Student: How does a minibinder grip a site that mixes aromatic rings with positively charged arginines? The target is a replication protein from Microbacterium, possibly just one domain.

Target: MQQLAARLVQRMPWLGEQQHIGRLCRLVDRLELIERGWTAQQIVDQIERHSRSAGLQVAPRGAQRNPLGYFAWLVNRAISSDELAPFEQVARERQQRIAAAQERAAAEQARRQQIAAEAAAIDAVIAAMRQQFPKRTRTTRLFV

Starting binder: MSLKELDDLVVALMQLAKAKHGLSDDEFYIMGQIVASMIYGEEDGKPSEEKYRKAIEEVRKLL

Co-folded model of the target and the binder:
């Protein structure tokens, strides 16, 4: 969260005026932007897209009265409370596909193990039958 | 009204006030700072219907 706040200040220097970095960190945490996968670049891009149509300045000139309040307002307008970052949504979908493939592979492995166990059980029955009717000559293992 | 609907309303009223008075982009920005301060307050304030309606009332005075 401190890294995200620092990167936001790099892109929006007005957020760092009057030593607000600690309060910016708390705001970013309260908005859960890191948990939803938002990077500084994605946040700035989203704010710019949504603020331009309303005429709201993203990089305002001059002194700021409440830079954190203004930032919170811009974020609230641009990013809904449950919106995942575009990269996070793609990563989530990829992870779901990986998990599904792993589940299919595990099922196939279990099936193969079941088949091998059934084959071994059959071999054991055959061996038991041969003990019941052995040949009269001795048989020794020459190779192991 | 939902908070999103109230937010859309206050921004629409701000745009009407800008057009009515011929406000510059800098003047519009200052109005936005005041509105944002009313909605989010000084610190960890959260938006509410009451805060939005108060901001709407103040912007409506400009119309």
């Amino acid at each position: 969260m401190q890294q995200l706040a620092a990167r936001l200040v790099q892109r929006m220097p007005w957020l760092g005026e009057q030593q607000h970095i600690g309060r910016l960190c708390r705001l970013v945490d309260r908005l859960e932007l890191i948990e939803r996968g938002w990077t500084a670049q994605q946040i700035v891009d989203q704010i710019e897209r949504h603020s331009r149509s309303a005429g709201l300045q993203v990089a305002p000139r001059g002194a700021q009265r409440n830079p954190l309040g203004y930032f919170a307002w811009l974020v609230n307008r641009a990013i809904s409370s449950d919106e995942l970052a575009p990269f996070e949504q793609v990563a989530r979908e990829r992870q779901q596909r990986i998990a599904a493939a792993q589940e299919r592979a595990a099922a196939e492995q279990a099936r193969r193990q079941q088949i091998a166990a059934e084959a071994a059980a059959i071999d054991a029955v055959i061996a038991a039958m041969r003990q019941q009717f052995p040949k009269r000559t001795r048989t020794t293992r020459l190779f192991v | 009204m939902s908070l999103k609907e109230l937010d859309d309303l206050v921004v629409a009223l701000m745009q009407l006030a800008k057009a009515k008075h011929g406000l510059s982009d800098d003047e519009f920005y200052i109005m936005g700072q005041i509105v944002a301060s009313m909605i989010y307050g000084e610190e960890d304030g959260k938006p509410s219907e009451e805060k939005y309606r108060k901001a709407i009332e103040e912007v409506r005075k400009l119309l």

Tutor: Rings generally suit nonpolar partners, while arginines suit acids and backbone carbonyls. All structures and binding effects here are computed and would need experimental confirmation.

Student: Binder A36, in helix 2, packs against target Y70 and W73. What does A36F do?

Tutor: It underperforms badly in silico. No reliable bound structure emerges, probably because a phenyl ring cannot fit against those aromatics.

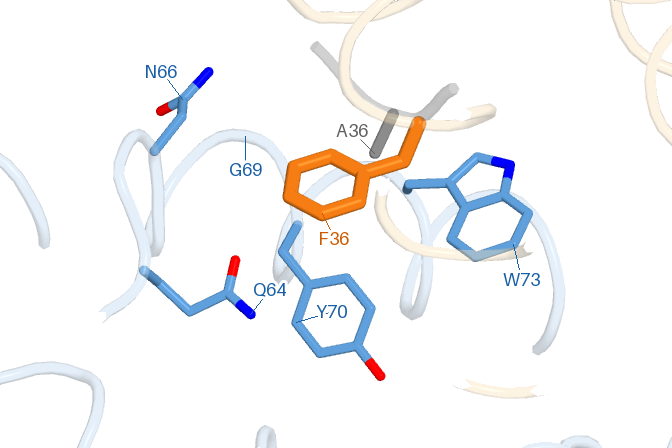
Binder A36F near target Y70 and W73, with the old side chain gray, the new one orange and target residues blue. The close-ups each come from a single predicted structure, whose polar contacts are dashed; the description keeps to bonds found in a majority of the models.

Student: And G45L, where the binder's loop glycine grazes target R30?

Tutor: That is a better predicted binder and becomes the reference. The leucine packs on target L68, and its backbone hydrogen-bonds to R30. Added nonpolar contact plausibly outweighs the contacts binder Q33 loses.

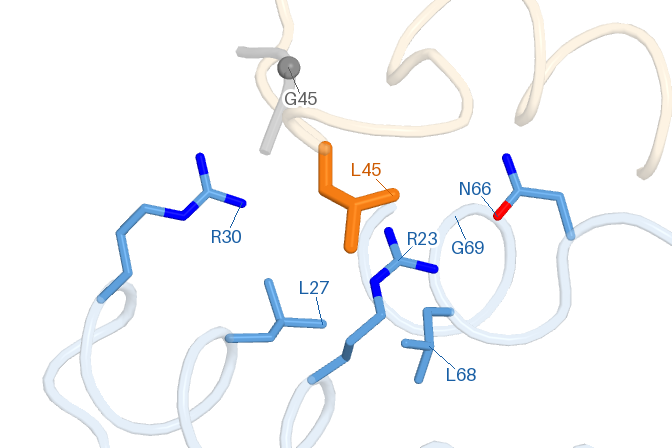
G45L with target L27, R30 and L68.

Student: Neighboring K46 now rests against target R30. What about K46R?

Tutor: The prediction is essentially unchanged, so the reference stays. Arginine also packs there, keeping a positive charge beside another.

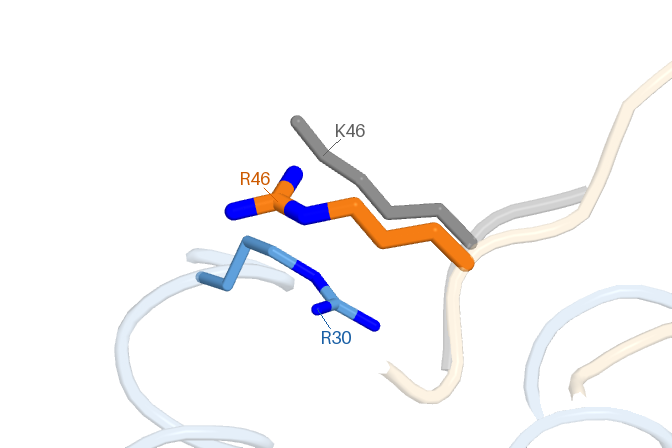
K46R beside target R30.

Student: What if the alanine against target Y70 and W73 mutates as A36R?

Tutor: It is computed to be strongly unfavorable, with no dependable pose. Since phenylalanine fares similarly, bulk is the likely problem.

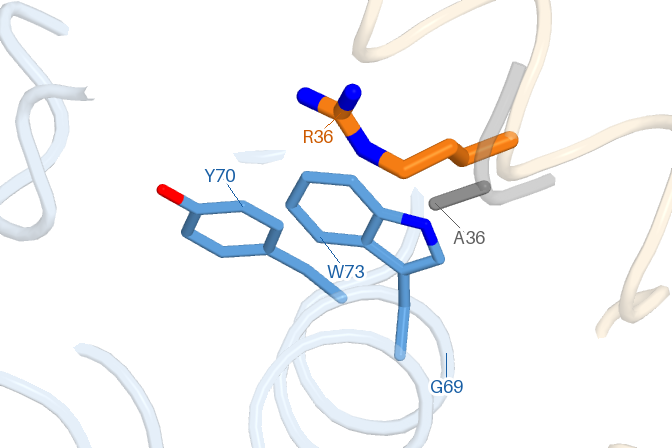
A36R with target G69, Y70 and W73.

Student: Consider F28K/V35I/D44Q/L45D. F28 touches target G55 and L56, V35 touches W73, the backbones of D44 and L45 bond to R30, and L45 meets L68.

Tutor: This candidate is a far poorer predicted binder. Its placement is uncertain. Charging two nonpolar contact residues may be costly, but no mutation is isolated.

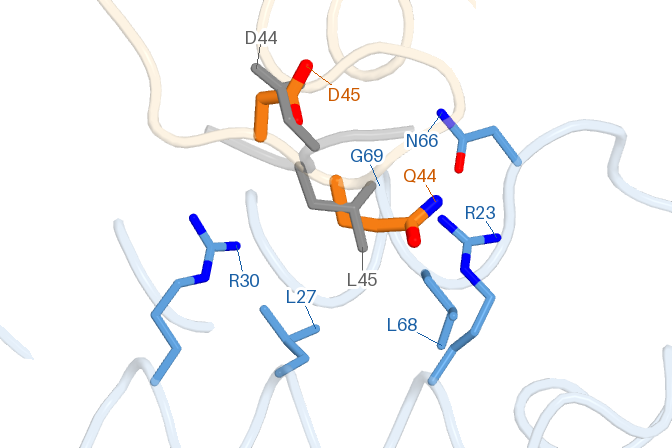
D44Q and L45D near target R30 and L68, with the candidate laid onto the earlier design's pose.

Student: Y29, in helix 2, lies against target Q57, P60, Q64 and Y70. How does Y29F fare?

Tutor: About level with the reference, which stands. Phenylalanine keeps those contacts, suggesting the ring does the work here.

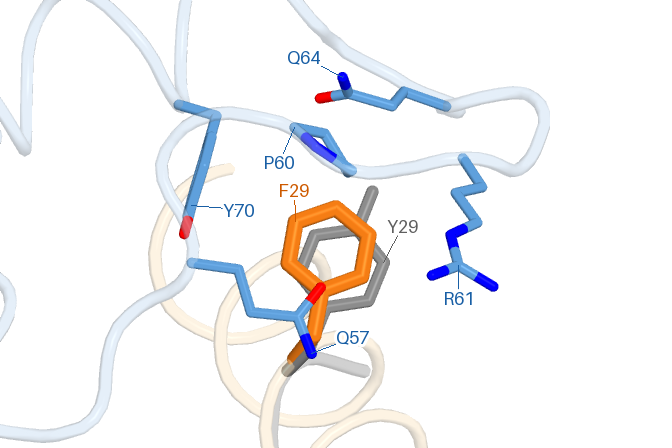
Y29F among target Q57, P60, Q64 and Y70.

Student: What about I30E/I34F/S37D/K46R? Neither isoleucine has a steady partner, S37 hydrogen-bonds to target N66, and K46 touches target R30.

Tutor: It outperforms in silico and takes over as reference. F34 packs on target R65, D37 keeps the N66 bond, R46 stays against R30, and E30 has no consistent contact. Added acids may suit this arginine-rich surface. K46R alone is neutral, but the credit cannot be assigned further.

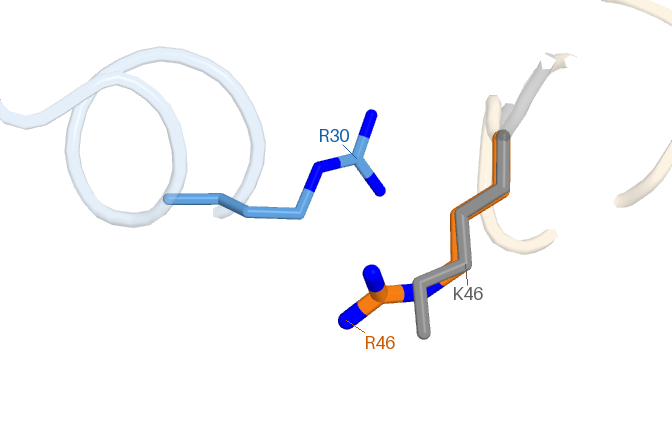
K46R next to target R30.

Student: Binder D26 now forms a salt bridge with target R61. And with D26S?

Tutor: The computed result hardly moves, and the reference stays. Serine only brushes target Q57, so the bridge seems dispensable.

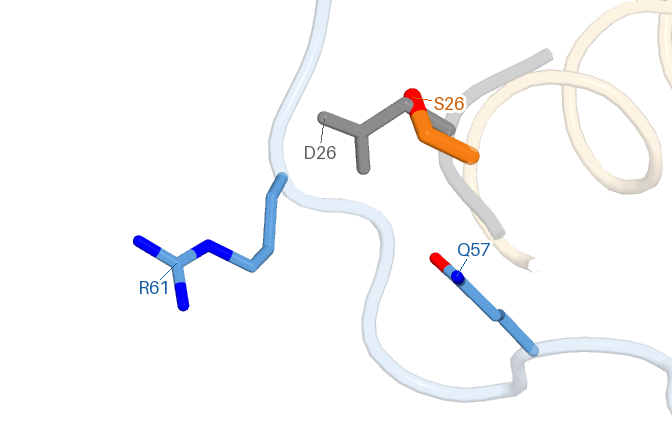
D26S with target Q57 and R61.

Student: Take A36S/R46K, at the binder's contacts with target Y70 and W73, and with R30.

Tutor: It ties in silico and is not kept. Both new residues retain that packing. Serine is nearly alanine's size, consistent with a tight space.

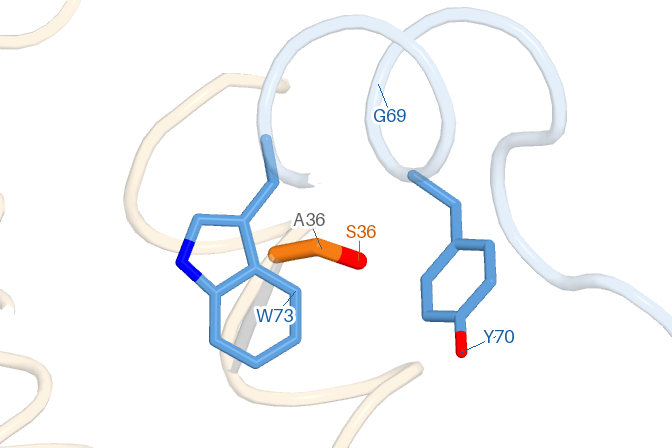
A36S against target G69, Y70 and W73.

Student: How about D26N, again at the salt bridge to target R61?

Tutor: No real change is predicted, so D26 remains. Asparagine hydrogen-bonds to R61 and packs against it; the charge again appears optional.

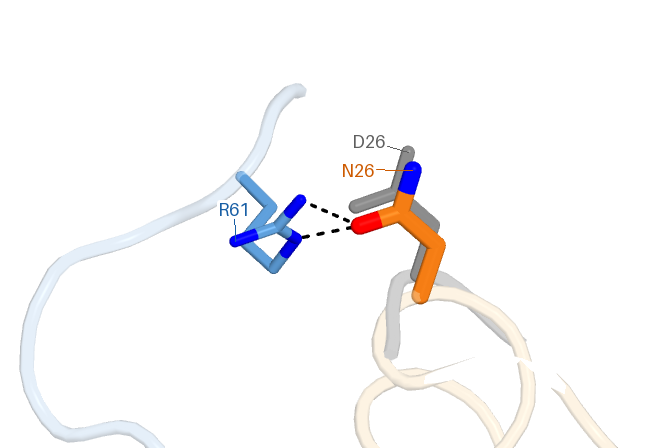
D26N with target R61.

Student: And Y29F/G32P? Y29 now touches target Q57, P60, R61, G62 and Y70 and hydrogen-bonds to Q64, while G32 skims Y70 and W73.

Tutor: The pair is computed to be unfavorable. F29 keeps only R61, P32 meets target L56 and W73, and binder F28 loses G55 and L56. Proline may distort helix 2, though the earlier neutral Y29F comes from a reference lacking that hydrogen bond.

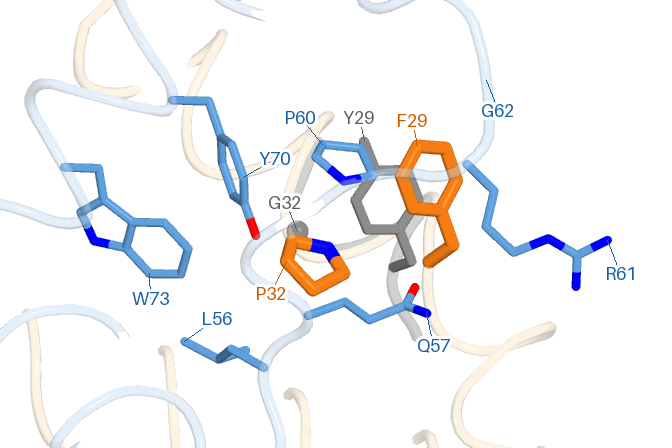
Y29F and G32P near target L56, R61, Y70 and W73.

Student: In helix 3, K51 has no steady target contact and Y52 scarcely reaches target W73. What does K51R/Y52I do?

Tutor: It gives a better predicted binder, our new reference. Neither new residue steadily touches the target, but binder D8 gains a salt bridge to R77, and V11 regains packing on W73 and R77. Helix 1 may settle differently; direct contacts don't explain the gain.

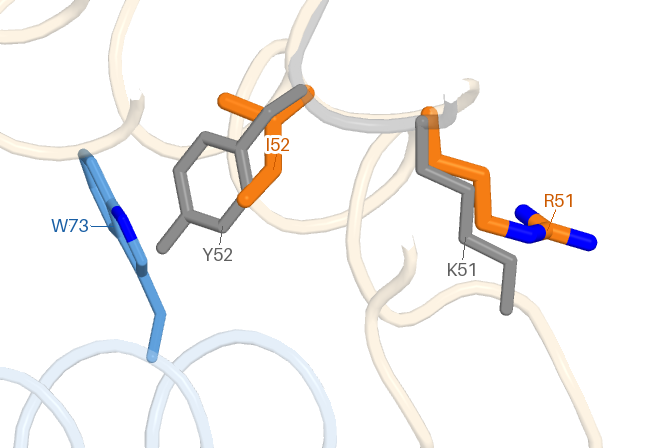
K51R and Y52I with target W73.

Student: Consider M14I/Y40N. M14, in helix 1, packs on target W73. Loop residue Y40 covers G69, A72, W73 and N76, its backbone bonding to N66.

Tutor: The candidate underperforms severely in silico, lacking a trustworthy pose. Both mutations alter the packing around W73, so either could be responsible.

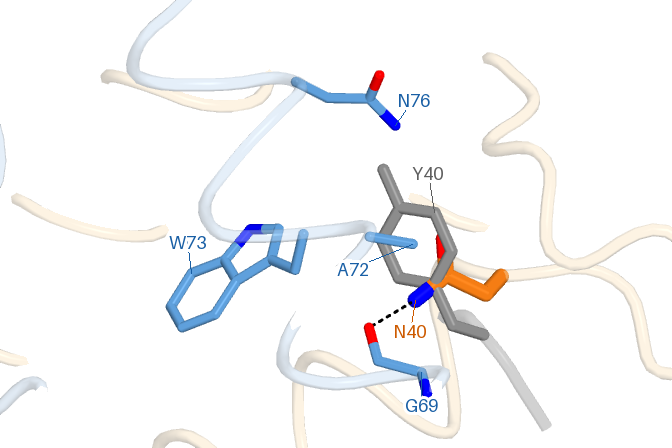
Y40N near target G69, A72, W73 and N76.

Student: What about F34I/R46T, where F34 now only grazes target R65 and R46 sits against R30?

Tutor: Predicted binding is much the same, and the reference holds. I34 packs on R65 and T46 hydrogen-bonds to R30. Removing the like-charge pairing brings no evident benefit in this combination.

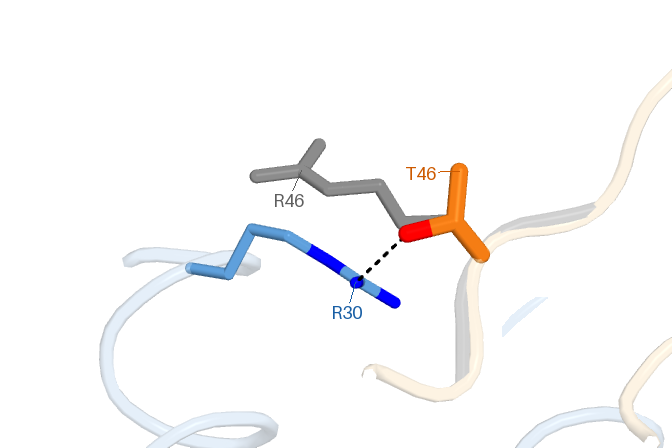
R46T beside target R30.

Student: And M14H/E30Q? M14 leans on target W73, and binder E30 just reaches A63.

Tutor: That is computed to be highly unfavorable. No convincing complex forms. Polar histidine may be a poor substitute for flexible, nonpolar methionine, but E30Q is not tested separately.

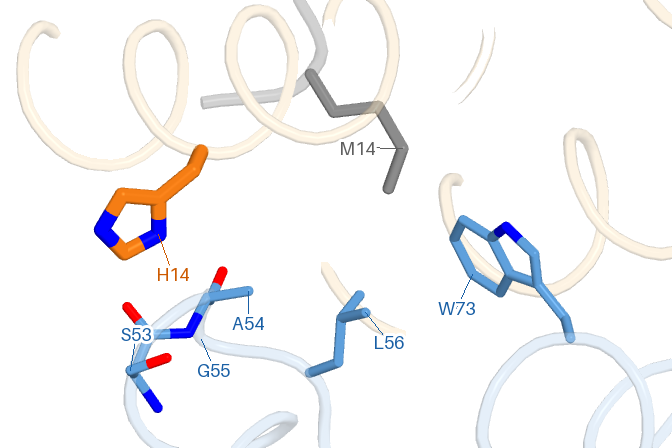
M14H near target A54, L56 and W73, with the candidate laid onto the earlier design's pose.

Student: Take V35F/Y40T/D44Y/R46Y. V35 touches target W73, Y40 spans G69, A72, W73 and N76, and D44 and R46 contact R30.

Tutor: It is a much poorer predicted binder. F35 loses steady contact, and T40 keeps only A72 and W73. Y44 moves to target N66, L68 and G69, and Y46 to L31. These new contacts apparently cannot offset the thinner packing around W73, though the causes are entangled.

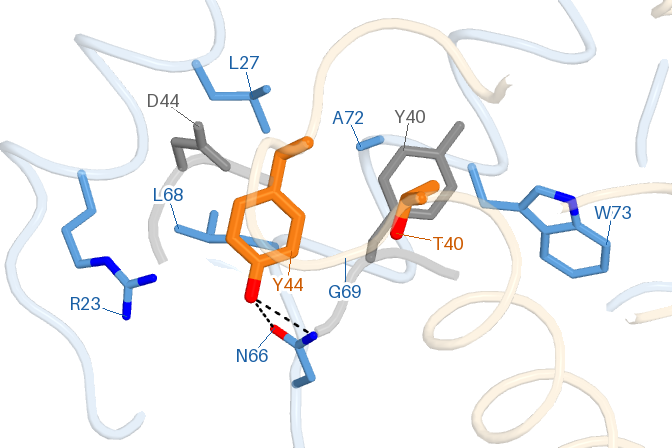
Y40T and D44Y with target N66, L68, A72 and W73.

Student: Which design comes out best?

Tutor: The one carrying I30E/I34F/S37D/G45L/K46R/K51R/Y52I. It far outperforms the start in silico, with a confidently modelled interface.

Final binder: MSLKELDDLVVALMQLAKAKHGLSDDEFYEMGQFVADMIYGEEDLRPSEERIRKAIEEVRKLL

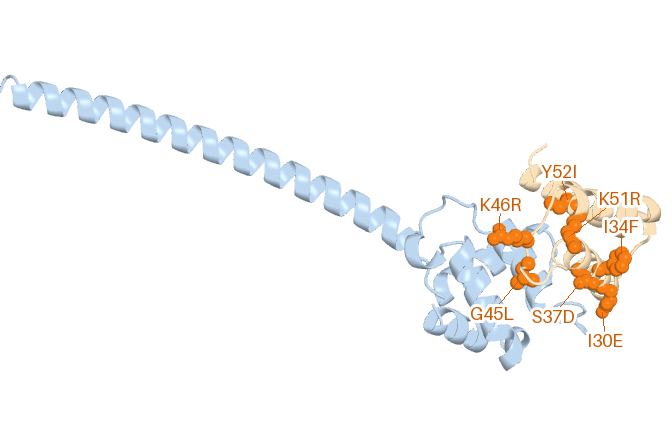
The final complex, target pale blue and binder pale orange, with side chains that differ from the start as orange spheres.

Student: So what does this target want?

Tutor: The predictions favor nonpolar packing around target W73 from binder V11, M14, V35 and Y40, with a small residue at 36. They favor a leucine at 45, reaching target L27 and L68, and retain the rings at 28 and 29 against the loop from target G55 to G62. Around this core, binder D7 and D8 pair with target R77, D37 with R65, and E43 with R23, although these bridges are not individually tested. Binder positions 26 and 46 tolerate several polar side chains.

The clearest thing to avoid is bulk at 36. On evidence from combined mutations only, the predictions also disfavor proline at 32, charges at 28 and 45, and replacing M14, V35 or Y40.